An antibody Fv against ribosomal protein bL21

The target is bL21 (rplU), a protein of the large ribosomal subunit from Prochlorococcus marinus.

Target sequence: MAEKPAAKPKAAAAKAEAKDQSDSYAIVEASGQQFWLQPNRYYDLDRLQAAVDDTVTLENVLLIKDGKNDTTVGQPYVKGASVELKVMDHRRGPKIIVYKMRPKKKTRRKNGHRQELTRVMVQSISIDGKALS

Starting Fv: VH: QVQLQESGPGLVKPSQTLSLTCTVSGYSITSGYYWHWIRQHPGKGLEWIGSIYHSGSTDYNPSLKSLVTISADTSKNQFSLKLSSVTAADTAVYYCARSEWEPFGYFDYWGQGTTVTVSS VL: DIQMTQSPSSVSASVGDRVTITCKASQGISSYVAWYQQKPGKAPEPLIYAASSLQSGVPSRFSGSGSGTDFTLTISSLQPEDFATYYCQQANSFPYTFGQGTKLEIK

Predicted starting complex, target first:
């Protein structure tokens, strides 16, 4: 299993203000990092062992916002919460200190360390087996 | 058709630097493929050493990383391997190989191989 | 590093036989597997990529299957030119790694 240097997302997750038009999201902890996950969006995570088209479930959910409902905050994790991911591809990221380039094609244009990554699509965010919309 | 040919000395003394060159014909190394060095130890399996993209971006087997340098000379359509501080354990047949951009990581063309012996 | 373990280490077979060689990865690698044929004194030659896709010019008697950790190369009816050593290789992550090889010999 691949390991990665620490990088932390910002604390946008503490806001509970968009009650009538916000999409659902979850903040999860994976590999010592936090990720702000929204349904039907791609994310590049540290390399996962799962095969392309497999489903991976993340259960270390720090916070969930249900689109039109209030925010649920974990202590440290929201009990019964999960995020289902579909593995889309395994790839190498850009050099970690150079820049963040669009990952549309695999490219290894520079010397240096490149993080092993797995691209995932967020399929659903659930609490107690019930998916949010 | 694409052809790869390894060249370099067949005998290297311990502690010296092994230097090999792969000459590519029938295709330009600048056209988006990955170029690899792979070796085969006597009576043992194959070991991937590393790869280079024509831009100079490299990846190395962690077991060899501090000892290996792979470089490219696009004007000669060549890429090269340098392996420093060699020992008898580096005696092997050395191959250069190509892999496609997509699907990634499969070696579709190989050179014929060159035998390198590390001995006093 | 992902280890690739082949079985058997060697097999004796006759022309016309069906031969199956297996390769097991130490962790899940999807379908990122290649198979190579190597004859004595020659470089490996690609047979199969992406677990089951036949390389151009490879006879249809060769086939591959599997996903996850367990992979199989099958030769449906051995020909004299098929006596060689066969290697699997994972393309899932660096460093790329190979199985230890399976030697196919004439009985």
């Amino acid at each position: 299993m691949a390991e990665k240097p620490a990088a932390k997302p910002k604390a946008a997750a503490a806001k509970a203000e968009a009650k009538d038009q916000s999409d659902s999201y979850a903040i999860v902890e994976a590999s010592g990092q936090q990720f702000w996950l929204q349904p039907n969006r791609y994310y590049d995570l540290d390399r996962l062992q799962a095969a392309v088209d497999d489903t991976v479930t993340l259960e270390n959910v720090l916070l969930i916002k249900d689109g039109k409902n209030d925010t649920t905050v974990g202590q440290p994790y929201v009990k019964g919460a999960s995020v289902e991911l579909k593995v889309m591809d395994h790839r190498r990221g850009p050099k970690i200190i150079v820049y963040k380039m669009r990952p549309k094609k695999k490219t290894r244009r520079k010397n240096g360390h490149r993080q092993e990554l797995t691209r995932v699509m967020v399929q659903s965010i659930s609490i107690d087996g019930k998916a949010l919309s | 058709q694409v052809q790869l040919q390894e060249s370099g000395p067949g005998l290297v003394k311990p502690s010296q630097t092994l230097s090999l060159t792969c000459t590519v014909s029938g295709y330009s190394i600048t056209s988006g493929y990955y170029w690899h060095w792979i070796r085969q130890h006597p009576g043992k399996g194959l070991e991937w050493i590393g790869s280079i993209y024509h831009s100079g971006s490299t990846d190395y087997n962690p077991s060899l990383k501090s000892l290996v340098t792979i470089s490219a000379d696009t004007s000669k359509n060549q890429f090269s391997l340098k392996l420093s501080s060699v020992t008898a354990a580096d005696t092997a047949v050395y191959y250069c190989a190509r892999s496609e951009w997509e699907p990634f990581g499969y070696f579709d063309y190989w050179g014929q191989g060159t035998t390198v012996t590390v001995s006093s | 590093d992902i280890q690739m373990t082949q079985s058997p280490s060697s097999v004796s077979a006759s022309v016309g036989d069906r031969v199956t060689i297996t390769c097991k990865a130490s962790q899940g690698i999807s379908s990122y597997v290649a198979w190579y044929q190597q004859k004595p004194g020659k470089a490996p030659e690609p047979l199969i990529y992406a677990a089951s896709s036949l390389q151009s010019g490879v006879p249809s008697r060769f086939s591959g299957s599997g996903s996850g950790t367990d992979f199989t190369l099958t030769i449906s009816s051995l020909q004299p030119e098929d006596f060689a050593t066969y290697y699997c290789q994972q393309a899932n992550s660096f460093p790329y790694t190979f199985g230890q090889g399976t030697k196919l010999e004439i009985k």

The site lies mostly on strands, where the target's Y42, M88 and M121 offer hydrophobic surface among polar and charged residues such as N40, R41, D44, K86, D89, R91 and R119. Binder residues carry H: or L: for the heavy or light chain, and target residues have no prefix. Numbering runs sequentially along each chain and follows no antibody scheme. All structures and effects on binding here are a prediction model's presumably reasonable guesses, and none has been measured.

1. The first design combines H:P103Y in CDR-H3 with L:A50K in CDR-L2. The starting Fv cannot be placed reliably on the target, so neither old residue has contacts to describe. Predicted affinity stays equally poor. The placement is still uncertain, and the starting Fv remains the best design so far.

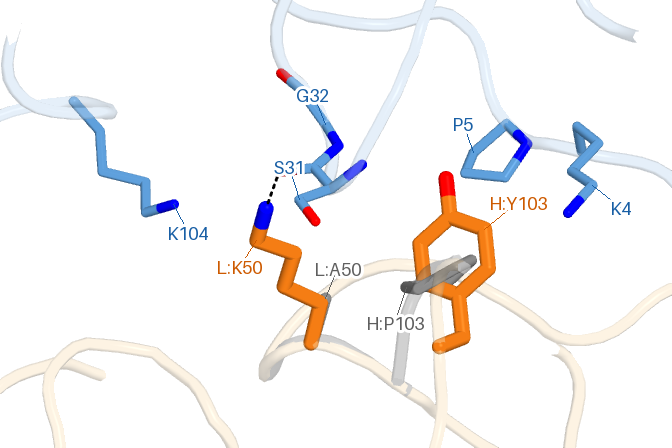
H:P103Y and L:A50K, with the old binder laid onto the new pose, old side chains in gray, new ones in orange, and target K4, P5, S31, G32 and K104 in blue. Here and below, any dashes link polar atoms that lie close in one sampled model; the discussion ignores those that don't recur across predictions.

2. Next, H:P103L comes with L:G28S and L:S31R in CDR-L1, again with no dependable contacts for the old residues. Predicted affinity is as low as before. The Fv still finds no settled position, and none of the replacements is kept.

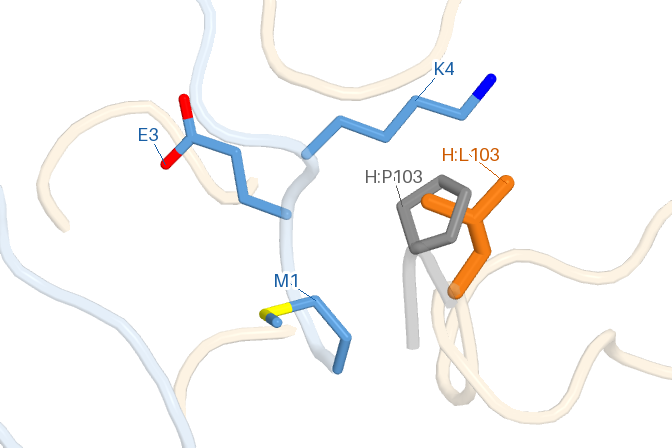
H:P103L with target M1, E3 and K4, the old binder overlaid on the new pose.

3. The same proline, still without a defined partner, is now replaced alone, by H:P103R. Predicted affinity rises sharply, making this the best design so far. A definite pose appears, with H:F104 against target Y42 and M88 and H:Y34 hydrogen-bonded to D89. The arginine itself makes no lasting contact, so its effect is presumably indirect. Removing proline may let CDR-H3 take a more suitable shape, although losing it was not enough in the combinations of designs 1 and 2.

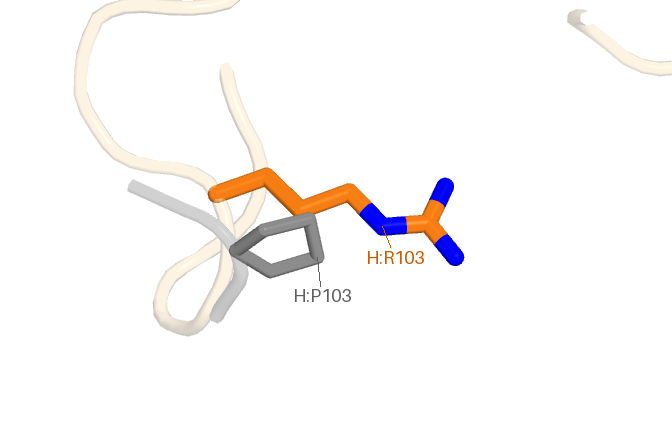
H:P103R, the old binder overlaid on the new pose, with no target residue near enough to draw.

4. H:R103T is paired with L:A91S in CDR-L3. Neither old residue touches the target consistently. Predicted affinity falls steeply, and the pair is dropped. The defined pose is gone. A β-branched threonine could alter CDR-H3, or the serine could disturb packing between the loops, but the two effects cannot be separated.

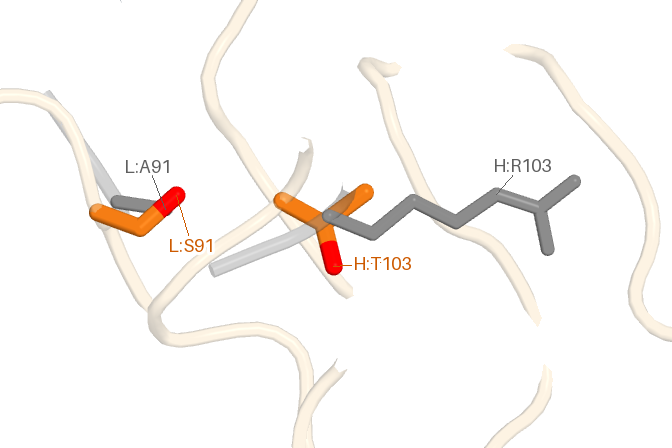
L:A91S and H:R103T, the old binder overlaid on the new pose, with no target residue in range.

5. This design makes H:R103S and L:A50K, at two positions with no regular partner on the target. Predicted affinity is lower, so design 3 stands. Neither new side chain engages the target, and the contacts do not explain the loss.

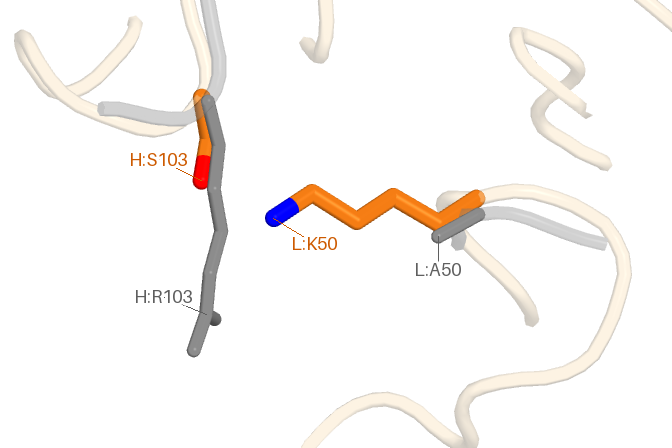
H:R103S and L:A50K, with no target residue close enough to show.

6. H:R103L is tried alongside H:T30S and H:G32S in CDR-H1. Of the old residues, only H:G32 holds the target, through a backbone hydrogen bond to R91. Predicted affinity is about unchanged, and design 3 is retained. H:S32 only grazes R91. Elsewhere H:H54 comes to rest on D89 and L:Q27 on Q21, while L:K24 approaches the like-charged K19. Gains and losses may cancel. In this company, at least, heavy position 103 does not need a positive charge.

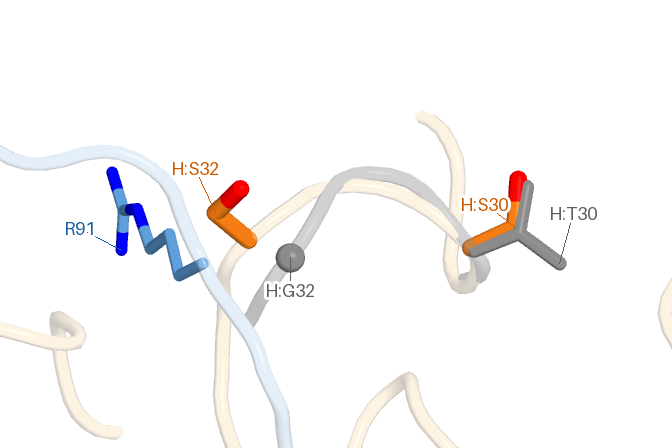
H:G32S and H:T30S with target R91.

7. Here H:R103S and L:A50K are joined by L:A91F. None of the three outgoing residues has a persistent target contact. Predicted affinity is far lower than for the best design so far, and the set is discarded. No reliable pose remains. Design 5 differs only in keeping L:A91 and still had a pose, so the additional damage points to the phenylalanine, which may be too bulky for its place among the loops.

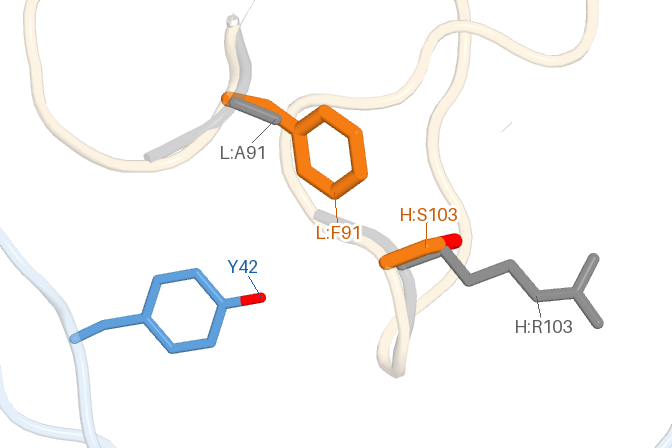
H:R103S and L:A91F with target Y42, the old binder overlaid on the new pose.

8. Four replacements come together: H:S51Y in CDR-H2, H:R103L, H:F104L and L:A50K. Among the old residues only H:F104 engages the target, lying against Y42 and M88. Predicted affinity rises slightly, and all four are carried forward. H:L104 keeps the contact with Y42 but gives up M88, which H:Y51 now just reaches. H:L103 and L:K50 have no steady partners. The hydrogen bond to D89 passes from H:Y34 to H:Y53. The new tyrosine may make up for the smaller side chain at heavy position 104, but no single replacement can be credited with the gain.

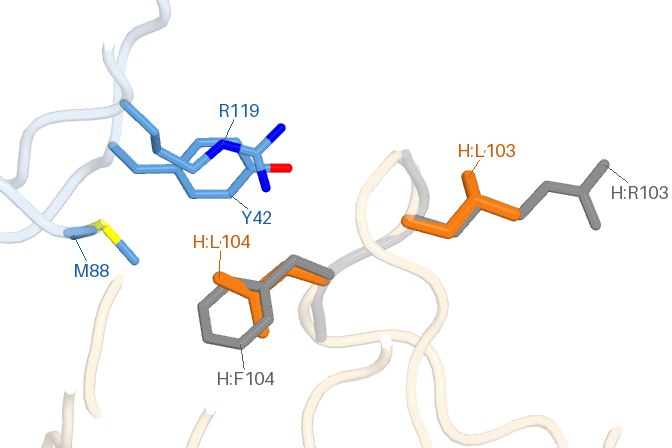
H:F104L and H:R103L with target Y42, M88 and R119, the old binder overlaid on the new pose.

9. H:E100T removes a CDR-H3 charge that has no stable contact with the target. Predicted affinity hardly moves, and the glutamate stays. The threonine finds no partner either. Around it, H:Y53 and the backbone of H:G32 gain hydrogen bonds to R91, and H:S63 meets E17, while H:W101 loses its bond to D89. This looks like a roughly even exchange.

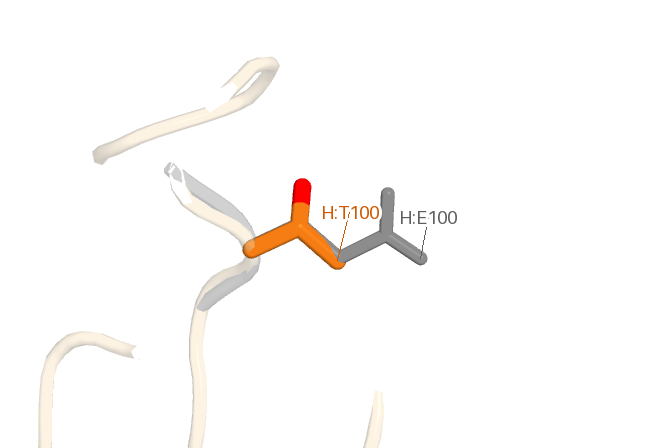
H:E100T, the old binder overlaid on the new pose, with no target residue near enough to draw.

10. H:W101Y changes a central residue. The tryptophan lies against target D44, R91 and R119, hydrogen-bonds to D89, and bonds to R119 through its backbone. Predicted affinity is slightly higher, giving a new best design so far. The tyrosine preserves these contacts except the one with D44, and adds a hydrogen bond to R91. The pose shifts, and H:E102 gains a salt bridge to R119 and a backbone hydrogen bond to Y42, though it also nears the like-charged D44. Tyrosine probably suits this spot because its hydroxyl can both donate to aspartate and accept from arginine, while its ring still lies against the arginines.

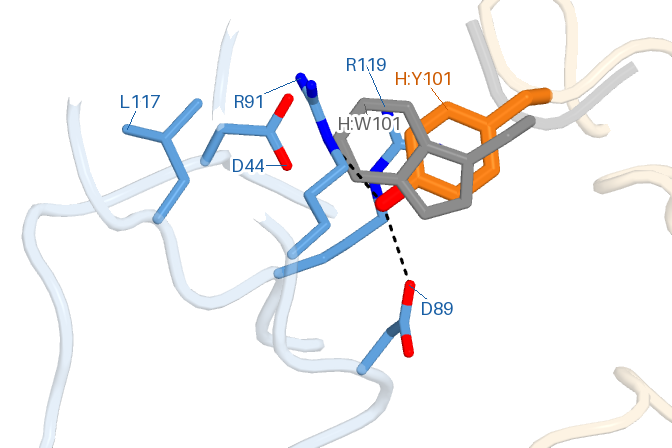
H:W101Y among target D44, D89, R91, L117 and R119.

11. Two reversions, H:Y51S and H:Y101W, are combined with H:E100T. H:Y51 lightly brushes M88 and M121, H:E100 has no regular partner, and H:Y101 engages D89, R91 and R119. Predicted affinity falls a long way, so design 10 stands. The Fv can no longer be placed with confidence. This sequence differs from design 9 only by H:Y51S, which implicates that replacement despite the tyrosine's light contacts. Serine was acceptable in design 3, where H:F104 covered M88, so the binder may need a large side chain near that methionine from one position or the other.

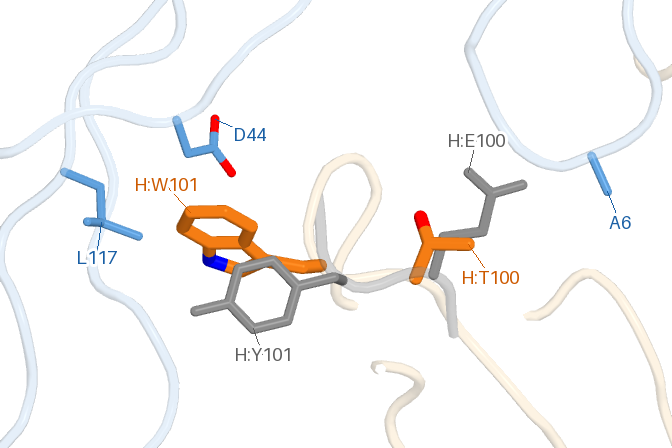
H:Y101W and H:E100T with target A6, D44 and L117, the old binder overlaid on the new pose.

12. L:Y96L replaces a CDR-L3 tyrosine that makes no sustained contact with the target. There is a slight rise in predicted affinity, and the leucine joins the best design so far. It has no target partner either, but the pose shifts: H:S55 lets go of V52 and the backbone of M88, and H:S57 loosens from M88. These losses do not account for the gain. The position usually lies between the two variable domains, so a smaller side chain may adjust how they sit together.

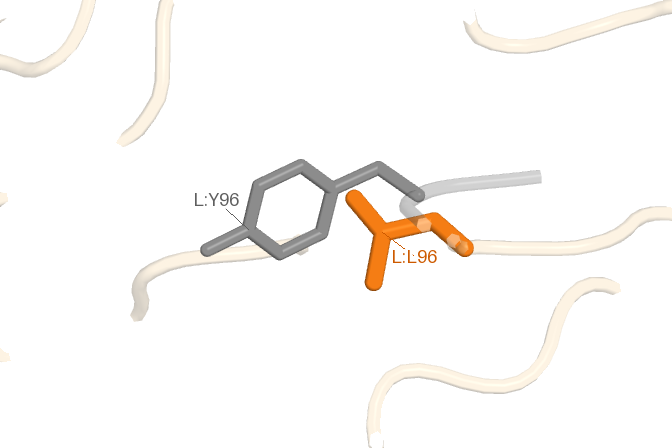
L:Y96L, with no target residue in range.

13. H:Y51L puts an aliphatic side chain in place of the ring that skims M88 and M121. Predicted affinity falls, and the tyrosine is kept. The leucine makes no lasting target contact. In the shifted pose H:Y34 leaves M88, and H:Y101 rests against D89 without its hydrogen bond. A new salt bridge from H:D59 to K86 and renewed contact between H:S55 and V52 apparently do not compensate. Together with design 11, this suggests that the tyrosine supports the neighbouring contacts in a way that neither leucine nor serine can in this background.

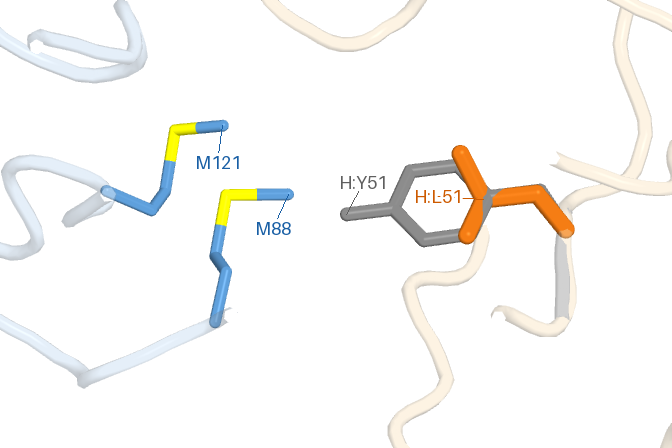
H:Y51L with target M88 and M121.

14. CDR-H2 receives H:Y53H, H:S57Y and H:D59I. H:Y53 lies against D89 and hydrogen-bonds to it, whereas H:S57 only grazes V52, D53 and M88, and H:D59 just reaches M121. Predicted affinity is much lower, and none is adopted. H:H53 stays against D89 without the bond, H:Y57 spreads over V52, K86, V87 and M88, and H:I59 brushes both methionines. As the pose moves, H:Y34 trades M88 for a hydrogen bond to D89, H:Y101 settles against D89, H:E102 meets P94, and H:T58 loses its backbone bond to K86. The added packing seems not to repay the disturbed contacts, though no one replacement can be blamed.

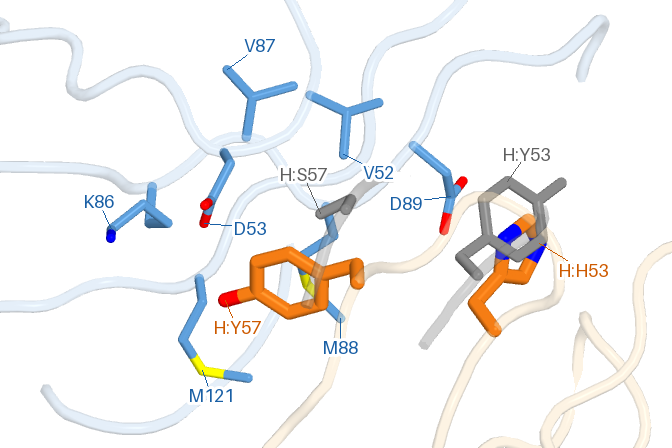
H:S57Y and H:Y53H with target V52, D53, K86, V87, M88, D89 and M121.

The best design overall is design 12, which carries H:S51Y, H:W101Y, H:P103L, H:F104L, L:A50K and L:Y96L. Its predicted affinity is far higher than that of the starting Fv, and its interface is modelled with moderate confidence.

Final Fv: VH: QVQLQESGPGLVKPSQTLSLTCTVSGYSITSGYYWHWIRQHPGKGLEWIGYIYHSGSTDYNPSLKSLVTISADTSKNQFSLKLSSVTAADTAVYYCARSEYELLGYFDYWGQGTTVTVSS VL: DIQMTQSPSSVSASVGDRVTITCKASQGISSYVAWYQQKPGKAPEPLIYKASSLQSGVPSRFSGSGSGTDFTLTISSLQPEDFATYYCQQANSFPLTFGQGTKLEIK

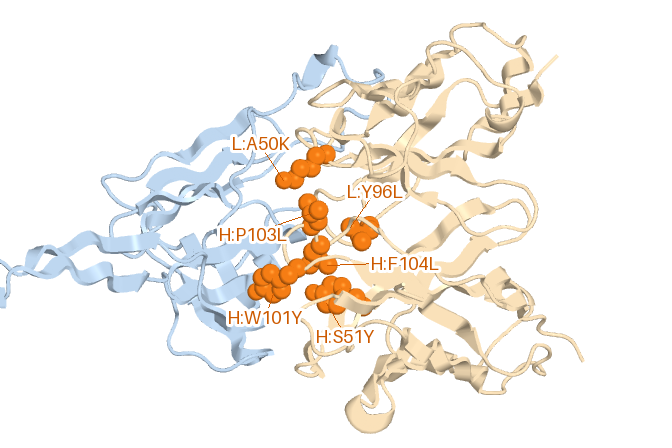
The whole final complex, with the target in pale blue, the binder in pale orange, and side chains that differ from the start as orange spheres.

For this target, the predictions favor tyrosines that combine packing with hydrogen bonding around M88, D89, R91 and R119. H:Y101 bonds to D89, lies against both arginines and holds R119 through its backbone. H:Y53 also bonds to D89, and H:Y34 covers M88 while bonding to R119. Beside them, a hydrophobic residue at heavy position 104 covers Y42, the backbone of H:T58 holds K86, and H:E102 pairs with R91 despite the nearby D44. The light chain takes the adjoining patch, with L:Y32 and L:N92 on R41, L:S93 and L:F94 on N40, and L:F94 also against M121, although these positions were never varied.

The predictions also depend on residues with little or no direct contact. They favor tyrosine at heavy position 51, arginine or leucine at heavy 103, alanine at light 91 and, slightly, leucine at light 96. They argue against proline at heavy 103, phenylalanine at light 91, shrinking H:Y51 once H:L104 is present, and adding bulk to CDR-H2 at the cost of its hydrogen bonds to D89 and K86.